# Mutating an antibody Fv against a Brevundimonas DUF3126 protein

The target is a DUF3126 family protein from Brevundimonas: MRGASFPEPPMSLGSAANVQTMRPPVKDTDLKRIEAHLKRTFNTGGIIVKARPKQNDSAEVYVGDEFIGIVFEDEDEEGSFMFEMAILAEDLPA

The starting Fv, numbered sequentially along each chain: VH: QVQLVQSGAEVKKPGSSVKVSCKASGYAFKFHAMEWVRQAPGQGLEWMGIIDPFFGNTDYNQRFKGRVTITADESTSTAYMELSSLRSEDTAVYYCARFSSPPDEIEYLWGQGTLVTVSS VL: DIVMTQTPLSLSVTPGQPASISCRSSQSLLNSKGKNLLHWYLQKPGQSPQLLIYEASNRTSGVPDRFSGSGSGTDFTLKISRVEAEDVGVYYCMQDLEFPDTFGQGTKLEIK

Here is the predicted structure of the unmutated complex.
């Protein structure tokens, strides 16, 4: 164990180099299950959930090539996930 | 337009500190990690560290341990790198960079660089 | 830290001729998913670095197909099949298998 306050970074499901974190990693099996759920919920096959570069405690969500947000484990309920979407002012229609 | 705009060049004395800013626009700042890389004149690239603005986690190159602090301010979409106890060998161009990997590709967005000159 | 060694450090090429740059790492760059976490950058004069090749062999969008990357484990090669004037600059390999990210020393490409 390196350092008194932080565990060793876990192996990422994508890149091996990841920012140290106190949060559990999002597993490859979770990525596929979350993606299936989002595709069903939004009724589209265009949703892709993939490992976040350099950060293994969350995953990125895309519609096609468009980044729309991240998913991460709910701190209040183990095994559940939160999806946080960004909506930029410049992306809103006039 | 997606871009990273860094603060202007600085001239510093040995023993002082410098804080370089990197203002992001055109993307959701808090969802993407920000890295810092420097390049001494006529030399190669040296990775300094990384911040996850969403959770606030950082990782640093051990060569700089205790001298580098990387922070992010979500309200201004700005990342900062502070290097303390400056020495002449810290003279370099300092870059911020955002890494992302949309499906089937990788993107790197770089700031324009900030020259920091350390001289007595 | 993973040491990245580039050869040659300087290369002078007649336009239209091929160029080849070698990068060797002090340990394997293969991750648990079978990907080589080795990337190639070009820094043109007066510019920030730009990513050319990621994961050893994948060209970034907009990079001409005269650029190709190959190799695995500890030995990697960047090839330019026909060097053009716009290809001048310094080429770097970089690994991100482990923090800190580390770069090769760079290879300066010039037109003679």
């Amino acid at each position: 164990m390196r350092g008194a306050s932080f565990p060793e970074p876990p192996m990422s499901l994508g890149s091996a180099a990841n920012v140290q974190t106190m949060r559990p990693p999002v597993k490859d099996t979770d990525l596929k299950r979350i993606e299936a759920h989002l595709k069903r919920t939004f009724n589209t096959g265009g949703i892709i959930v993939k490992a976040r570069p350099k950060q293994n405690d969350s995953a990125e969500v895309y519609v096609g090539d468009e980044f729309i947000g991240i998913v991460f484990e709910d701190e209040d309920e183990e095994g559940s996930f939160m999806f946080e979407m960004a909506i930029l002012a410049e992306d809103l229609p006039a | 337009q997606v871009q990273l705009v860094q603060s202007g060049a600085e001239v510093k004395k040995p023993g002082s500190s410098v804080k370089v800013s990197c203002k992001a626009s055109g993307y959701a700042f808090k969802f993407h990690a920000m890295e810092w890389v420097r390049q001494a004149p006529g030399q190669g690239l040296e990775w300094m560290g990384i911040i996850d603005p969403f959770f606030g986690n950082t990782d640093y190159n051990q060569r700089f341990k205790g001298r580098v602090t990387i922070t992010a301010d979500e309200s201004t979409s700005t990342a900062y790198m502070e290097l303390s106890s400056l020495r002449s060998e810290d003279t370099a161009v300092y870059y911020c960079a955002r890494f992302s990997s949309p499906p089937d590709e990788i993107e790197y967005l770089w700031g324009q660089g900030t020259l920091v000159t350390v001289s007595s | 830290d993973i040491v990245m060694t580039q050869t040659p450090l300087s290369l002078s090429v007649t336009p239209g001729q091929p160029a080849s740059i070698s990068c060797r790492s002090s340990q394997s760059l293969l991750n648990s998913k079978g990907k080589n976490l080795l990337h190639w950058y070009l820094q043109k004069p007066g510019q920030s670095p730009q990513l050319l090749i990621y994961e050893a062999s994948n060209r970034t969008s907009g990079v001409p197909d005269r650029f190709s990357g190959s190799g695995s484990g500890t030995d990697f090669t960047l090839k330019i099949s026909r060097v053009e004037a716009e290809d001048v600059g310094v080429y770097y390999c970089m690994q991100d298998l482990e923090f800190p990210d580390t770069f090769g020393q760079g290879t300066k490409l010039e037109i003679k």

All structures and binding effects here are model predictions, not experimental findings.

## 1. Heavy-chain F55V

Heavy-chain Phe55 rests against target Arg23, Asp57 and Phe72. Would F55V disrupt binding?

Result: Yes, predicted binding is severely disrupted. The mutant cannot be placed reliably on the target; valine is probably too small to replace the ring.

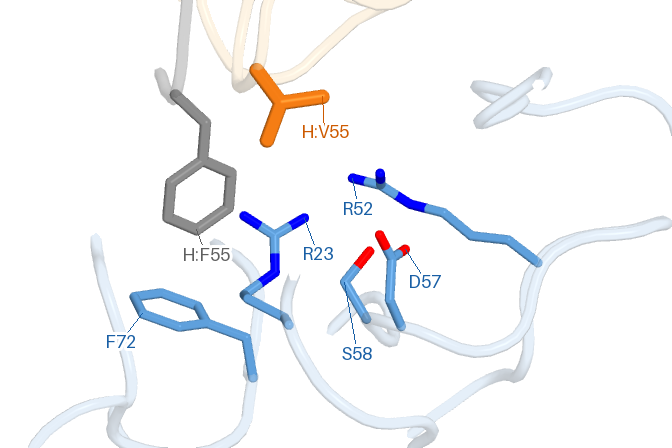
Heavy-chain F55V, old side chain gray and new orange, with target residues including Arg23, Asp57 and Phe72 in blue. In every panel, a dashed line is a polar contact in that particular model; the text follows the consensus of the predictions, so the two can differ.

## 2. Heavy-chain N57G+S100Y

Heavy-chain Asn57 hydrogen-bonds to target Thr21 and the Gln20 backbone; heavy-chain Ser100 has no lasting contact. Is this mutant a better binder than its parent?

Result: Yes, it is predicted to be better, and becomes the parent. Gly57 gives up those bonds, while Tyr100 meets target Tyr62 and Phe67. Aromatic packing may outweigh the loss, though neither mutation is tested alone.

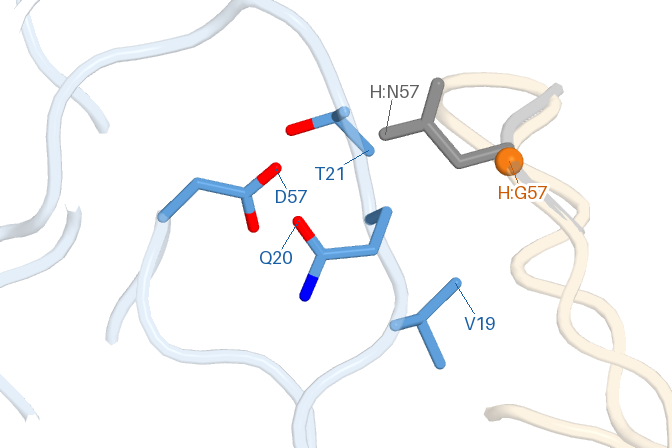
Heavy-chain N57G beside target Val19, Gln20 and Thr21.

## 3. Heavy-chain G57Y + light-chain L97R

Heavy-chain Gly57 grazes target Val19, Gln20 and Thr21; light-chain Leu97 shares a backbone hydrogen bond with target Ala17. Gain, loss or no change?

Result: A predicted loss. Tyr57 reaches target Thr21 and Arg23, and Arg97 keeps the bond. Either added bulk or added charge could be responsible.

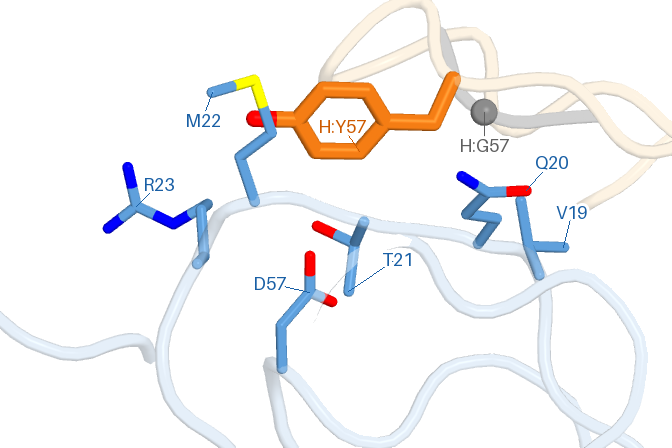
Heavy-chain G57Y near target Thr21 and Arg23.

## 4. Light-chain S32D

Light-chain Ser32 makes no persistent target contact. Does S32D make a better binder?

Result: No, predicted binding is about the same. Aspartate finds no partner either, which probably explains why.

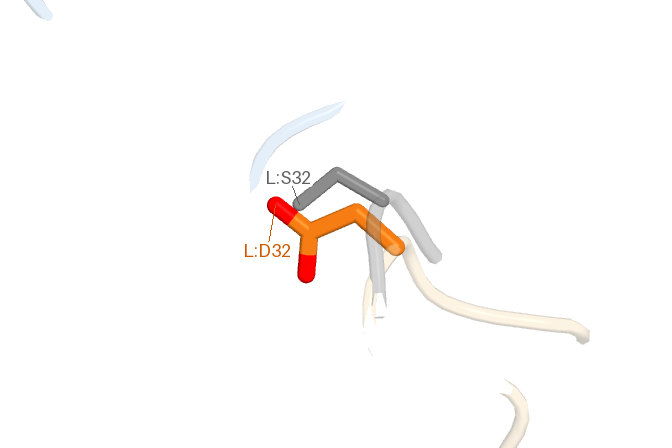
Light-chain S32D, with no target residue close enough to show.

## 5. Heavy-chain D52Y

Heavy-chain Asp52 sits near another negative charge, target Asp57. How does D52Y bind compared with the parent?

Result: More weakly, in the model. Tyr52 contacts target Arg52 and Gln55, but heavy-chain Asp59 loses target Gln20. The ring may displace its neighbours.

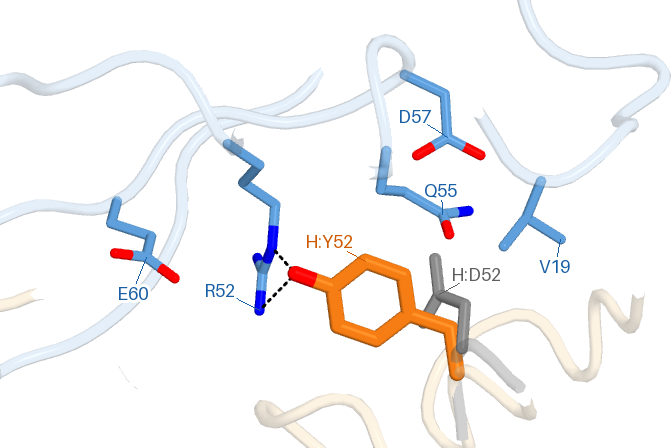
Heavy-chain D52Y among target Arg52, Gln55 and Asp57.

## 6. Heavy-chain Y27F+F55Y

Heavy-chain Tyr27 skims target Leu88, while heavy-chain Phe55 lies against target Arg23, Asp57 and Phe72. What's the verdict?

Result: Unfavourable, with much weaker predicted binding. Phe27 stays peripheral. Tyr55 hydrogen-bonds to target Arg23 but leaves Phe72. Together with F55V, this suggests that the ring-to-ring contact matters, although Y27F may contribute.

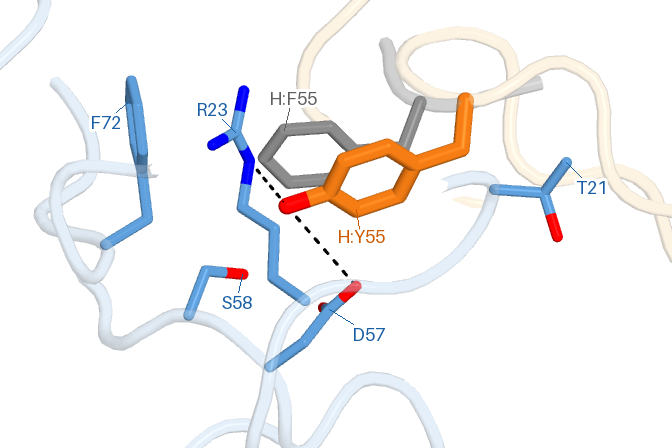
Heavy-chain F55Y with target Arg23, Asp57 and Phe72.

## 7. Heavy-chain D52N+Y100A

Heavy-chain Asp52 neighbours target Asp57, and heavy-chain Tyr100 leans on target Tyr62 and Phe67. Would these mutations disrupt binding?

Result: Yes, predicted binding weakens. Asn52 touches target Gln55, Ala100 loses contact, and the binder shifts. Lost aromatic packing is a plausible cause, but the two effects cannot be separated.

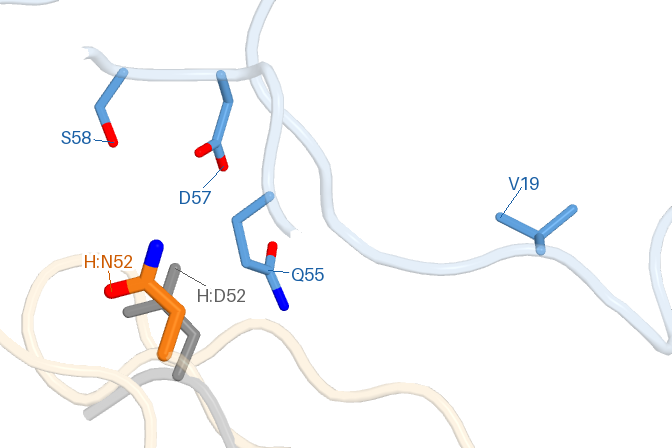
Heavy-chain D52N beside target Gln55 and Asp57.

## 8. Heavy-chain H32I

Heavy-chain His32, in CDR-H1, sits against target Phe67. Is the H32I version better than the parent?

Result: No, it is predicted to be a poorer binder. Ile32 only brushes target Arg52, Gln55 and Phe67, suggesting that a branched side chain fits less well than histidine's flat ring.

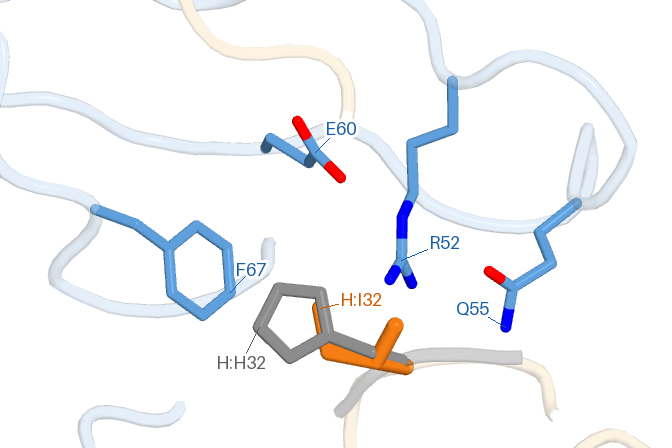
Heavy-chain H32I near target Arg52, Gln55 and Phe67.

## 9. Heavy-chain P103A + light-chain L97K

Heavy-chain Pro103 contacts target Ile48 and Tyr62; light-chain Leu97 bonds through its backbone to target Ala17. Gain, loss or no change?

Result: Essentially no predicted change. Lys97 keeps the bond, which needs no particular side chain. With Ala103, CDR-H3 loosens around target Tyr62, perhaps offset by new CDR-H1 contacts with target Gln55 and Gly69.

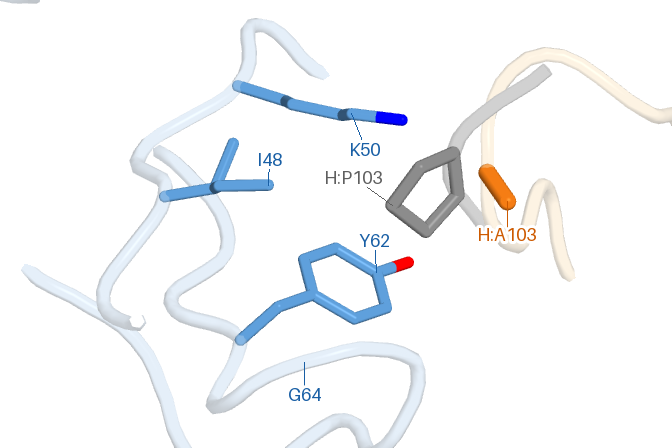
Heavy-chain P103A with target Ile48, Lys50 and Tyr62.

## 10. Heavy-chain H32Y+D59I

Heavy-chain His32 touches target Phe67, and heavy-chain Asp59 hydrogen-bonds to the target's Gln20 backbone. Does this pair make a better binder?

Result: No, a worse one by prediction. Tyr32 retains its contact, but Ile59 loses the bond and heavy-chain Tyr100 leaves target Tyr62 and Phe67. Either loss could matter.

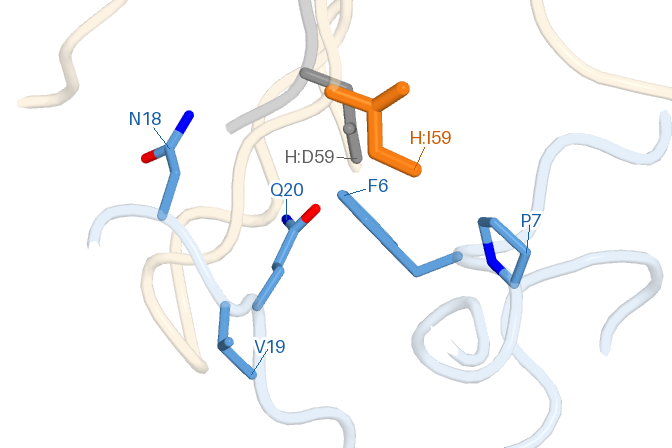
Heavy-chain D59I beside target Asn18, Val19 and Gln20.

## 11. Heavy-chain D52H

Heavy-chain Asp52 still lies close to target Asp57. How does a histidine mutant compare with the parent?

Result: It is predicted to bind far more weakly. His52 hydrogen-bonds to target Gln55, yet heavy-chain Asp59 again loses target Gln20. All three mutants at position 52 share that loss, so aspartate may help seat CDR-H2.

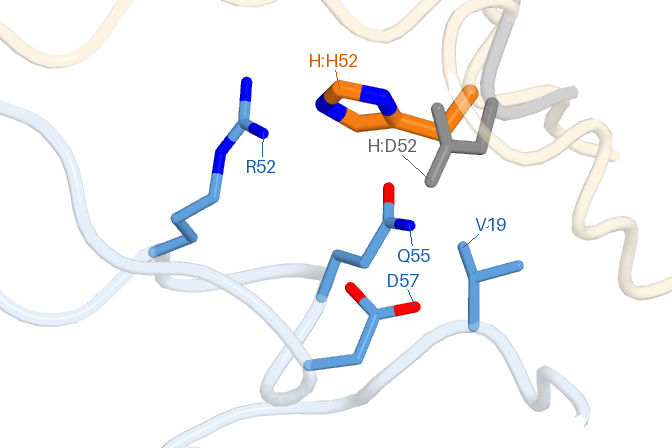
Heavy-chain D52H among target Arg52, Gln55 and Asp57.

## 12. Heavy-chain F54H+D59W

Heavy-chain Phe54 covers target Ile70, Phe72 and Glu84, while heavy-chain Asp59 bonds to target Gln20. What's the verdict?

Result: Neutral, with predicted binding about unchanged. His54 hydrogen-bonds to target Glu84, and Trp59 to the target's Leu13 backbone. New contacts apparently balance those surrendered.

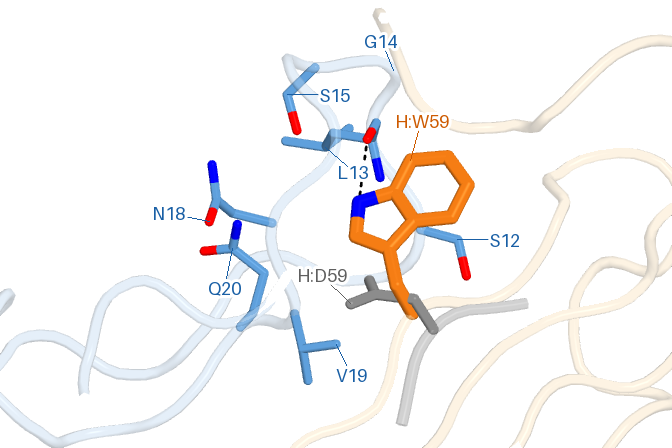
Heavy-chain D59W near target Leu13, Gly14 and Gln20.

## 13. Heavy-chain A33L

Heavy-chain Ala33, in CDR-H1, just reaches target Gln55. Would A33L disrupt binding?

Result: No, it enhances predicted binding, and this mutant becomes the parent. Leu33 nestles against target Val19, Lys54 and Gln55. It probably fills spare room beside the valine and the hydrocarbon stems of the two polar residues.

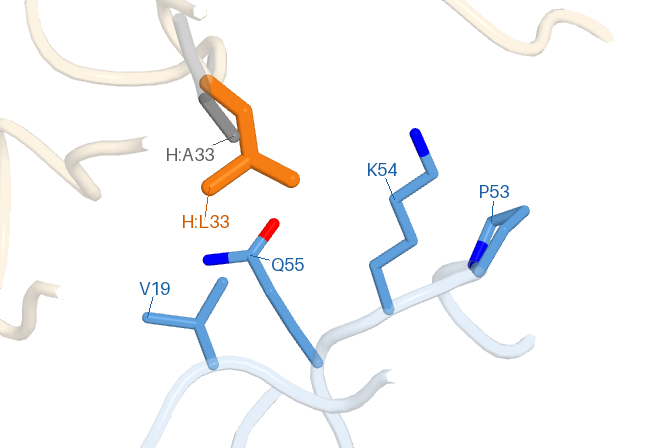
Heavy-chain A33L with target Val19, Lys54 and Gln55.

## 14. Heavy-chain P102G+P103I

Both CDR-H3 prolines touch target Tyr62, and Pro103 now also meets target Lys50. Is this version a better binder than the parent?

Result: Yes, it is modelled as better and is carried forward. The Gly102 backbone hydrogen-bonds to target Lys50, and Ile103 lies against target Ile48 and Tyr62. A freer loop may help the isoleucine settle, but neither mutation can be credited alone.

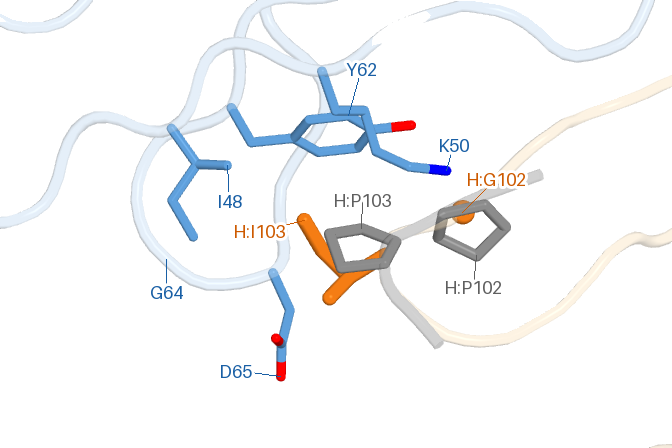
Heavy-chain P102G+P103I beside target Ile48, Lys50 and Tyr62.

## 15. Heavy-chain D59N + light-chain L97W

Heavy-chain Asp59 bonds to the target's Gln20 backbone; light-chain Leu97 touches target Ala16 and bonds to Ala17. Gain, loss or no change?

Result: No appreciable predicted change. Both replacements preserve these contacts, suggesting that neither the lost charge nor the added ring matters much.

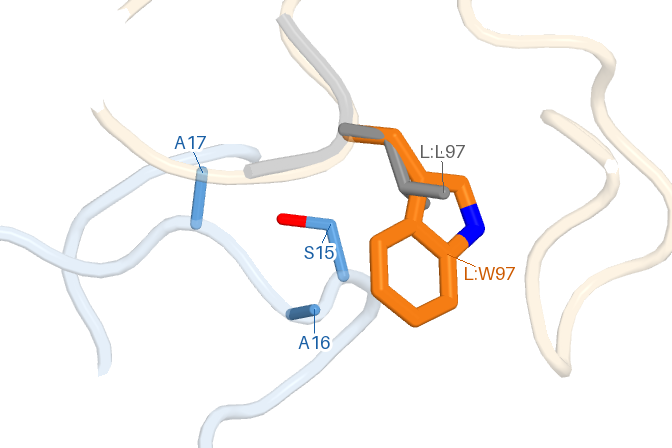
Light-chain L97W along target Ser15, Ala16 and Ala17.

## 16. Heavy-chain S101T

Heavy-chain Ser101 touches target Pro53 and hydrogen-bonds to target Lys50 and Tyr62. Does S101T make a better binder?

Result: No, it is much the same in the model. Thr101 swaps the bond to target Lys50 for one to Glu60, apparently an even trade.

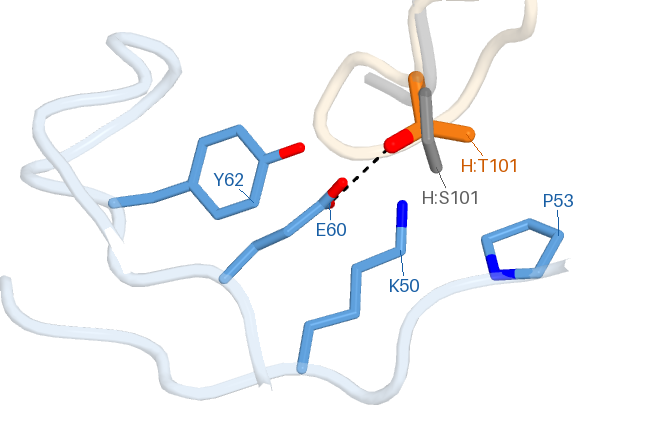
Heavy-chain S101T among target Lys50, Pro53, Glu60 and Tyr62.

## 17. Heavy-chain S101T+I103L

Heavy-chain Ser101 bonds to target Lys50 and Tyr62, while heavy-chain Ile103 contacts target Ile48 and Tyr62. How does this mutant compare with the parent?

Result: It is predicted to bind about as well. Thr101 repeats its swap, and Leu103 keeps both contacts while adding target Asp65. Either hydrophobic isomer seems to fit.

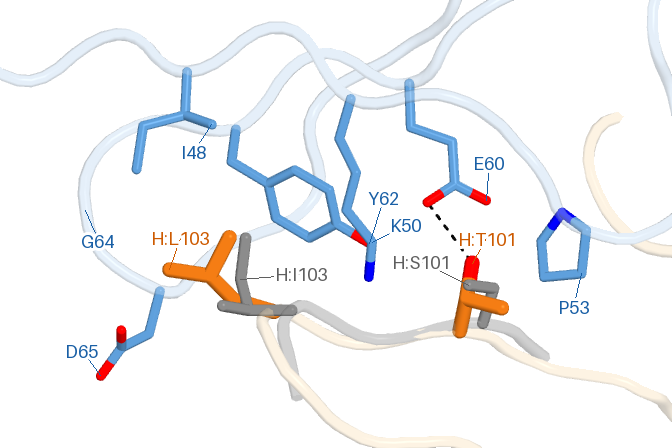
Heavy-chain S101T+I103L near target Ile48, Glu60, Tyr62 and Asp65.

## What this target wants

The best design is mutant 14, heavy-chain A33L+N57G+S100Y+P102G+P103I, predicted to bind far better than the start: VH: QVQLVQSGAEVKKPGSSVKVSCKASGYAFKFHLMEWVRQAPGQGLEWMGIIDPFFGGTDYNQRFKGRVTITADESTSTAYMELSSLRSEDTAVYYCARFYSGIDEIEYLWGQGTLVTVSS VL: DIVMTQTPLSLSVTPGQPASISCRSSQSLLNSKGKNLLHWYLQKPGQSPQLLIYEASNRTSGVPDRFSGSGSGTDFTLKISRVEAEDVGVYYCMQDLEFPDTFGQGTKLEIK

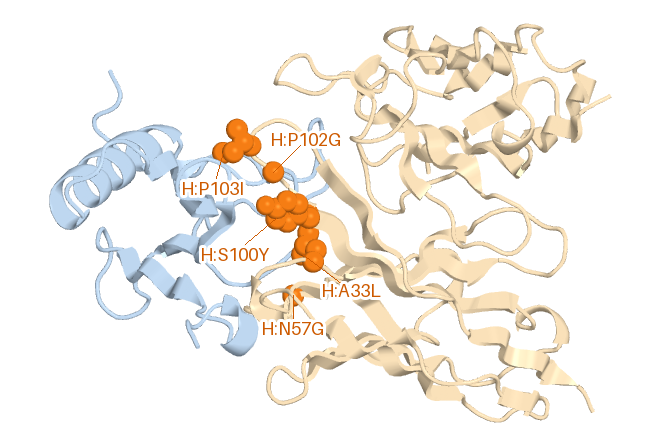
The final complex, target pale blue and binder pale orange, with mutated side chains as orange spheres.

The predictions favour heavy-chain rings over the target's hydrophobic strands: Phe31, His32 and Tyr100 against target Phe67, and Phe54 and Phe55 against target Phe72. They also favour leucine at heavy-chain 33 and, paired with Gly102, isoleucine or leucine at 103. Heavy-chain Gly57 is supported only alongside Tyr100.

Salt bridges surround this packing, though no mutant tests them in the final design. Heavy-chain Glu35 and light-chain Asp96 hold target Lys54, heavy-chain Lys30 pairs with target Glu84, and light-chain Lys33 with target Asp28.

The predictions argue against replacing heavy-chain Phe55, His32 or Asp52, even though the last sits beside a like charge. Light-chain positions 32 and 97 show no benefit from the changes tried. Above all, avoid judging a mutation by its new contacts alone, since a fresh hydrogen bond can accompany much weaker predicted binding.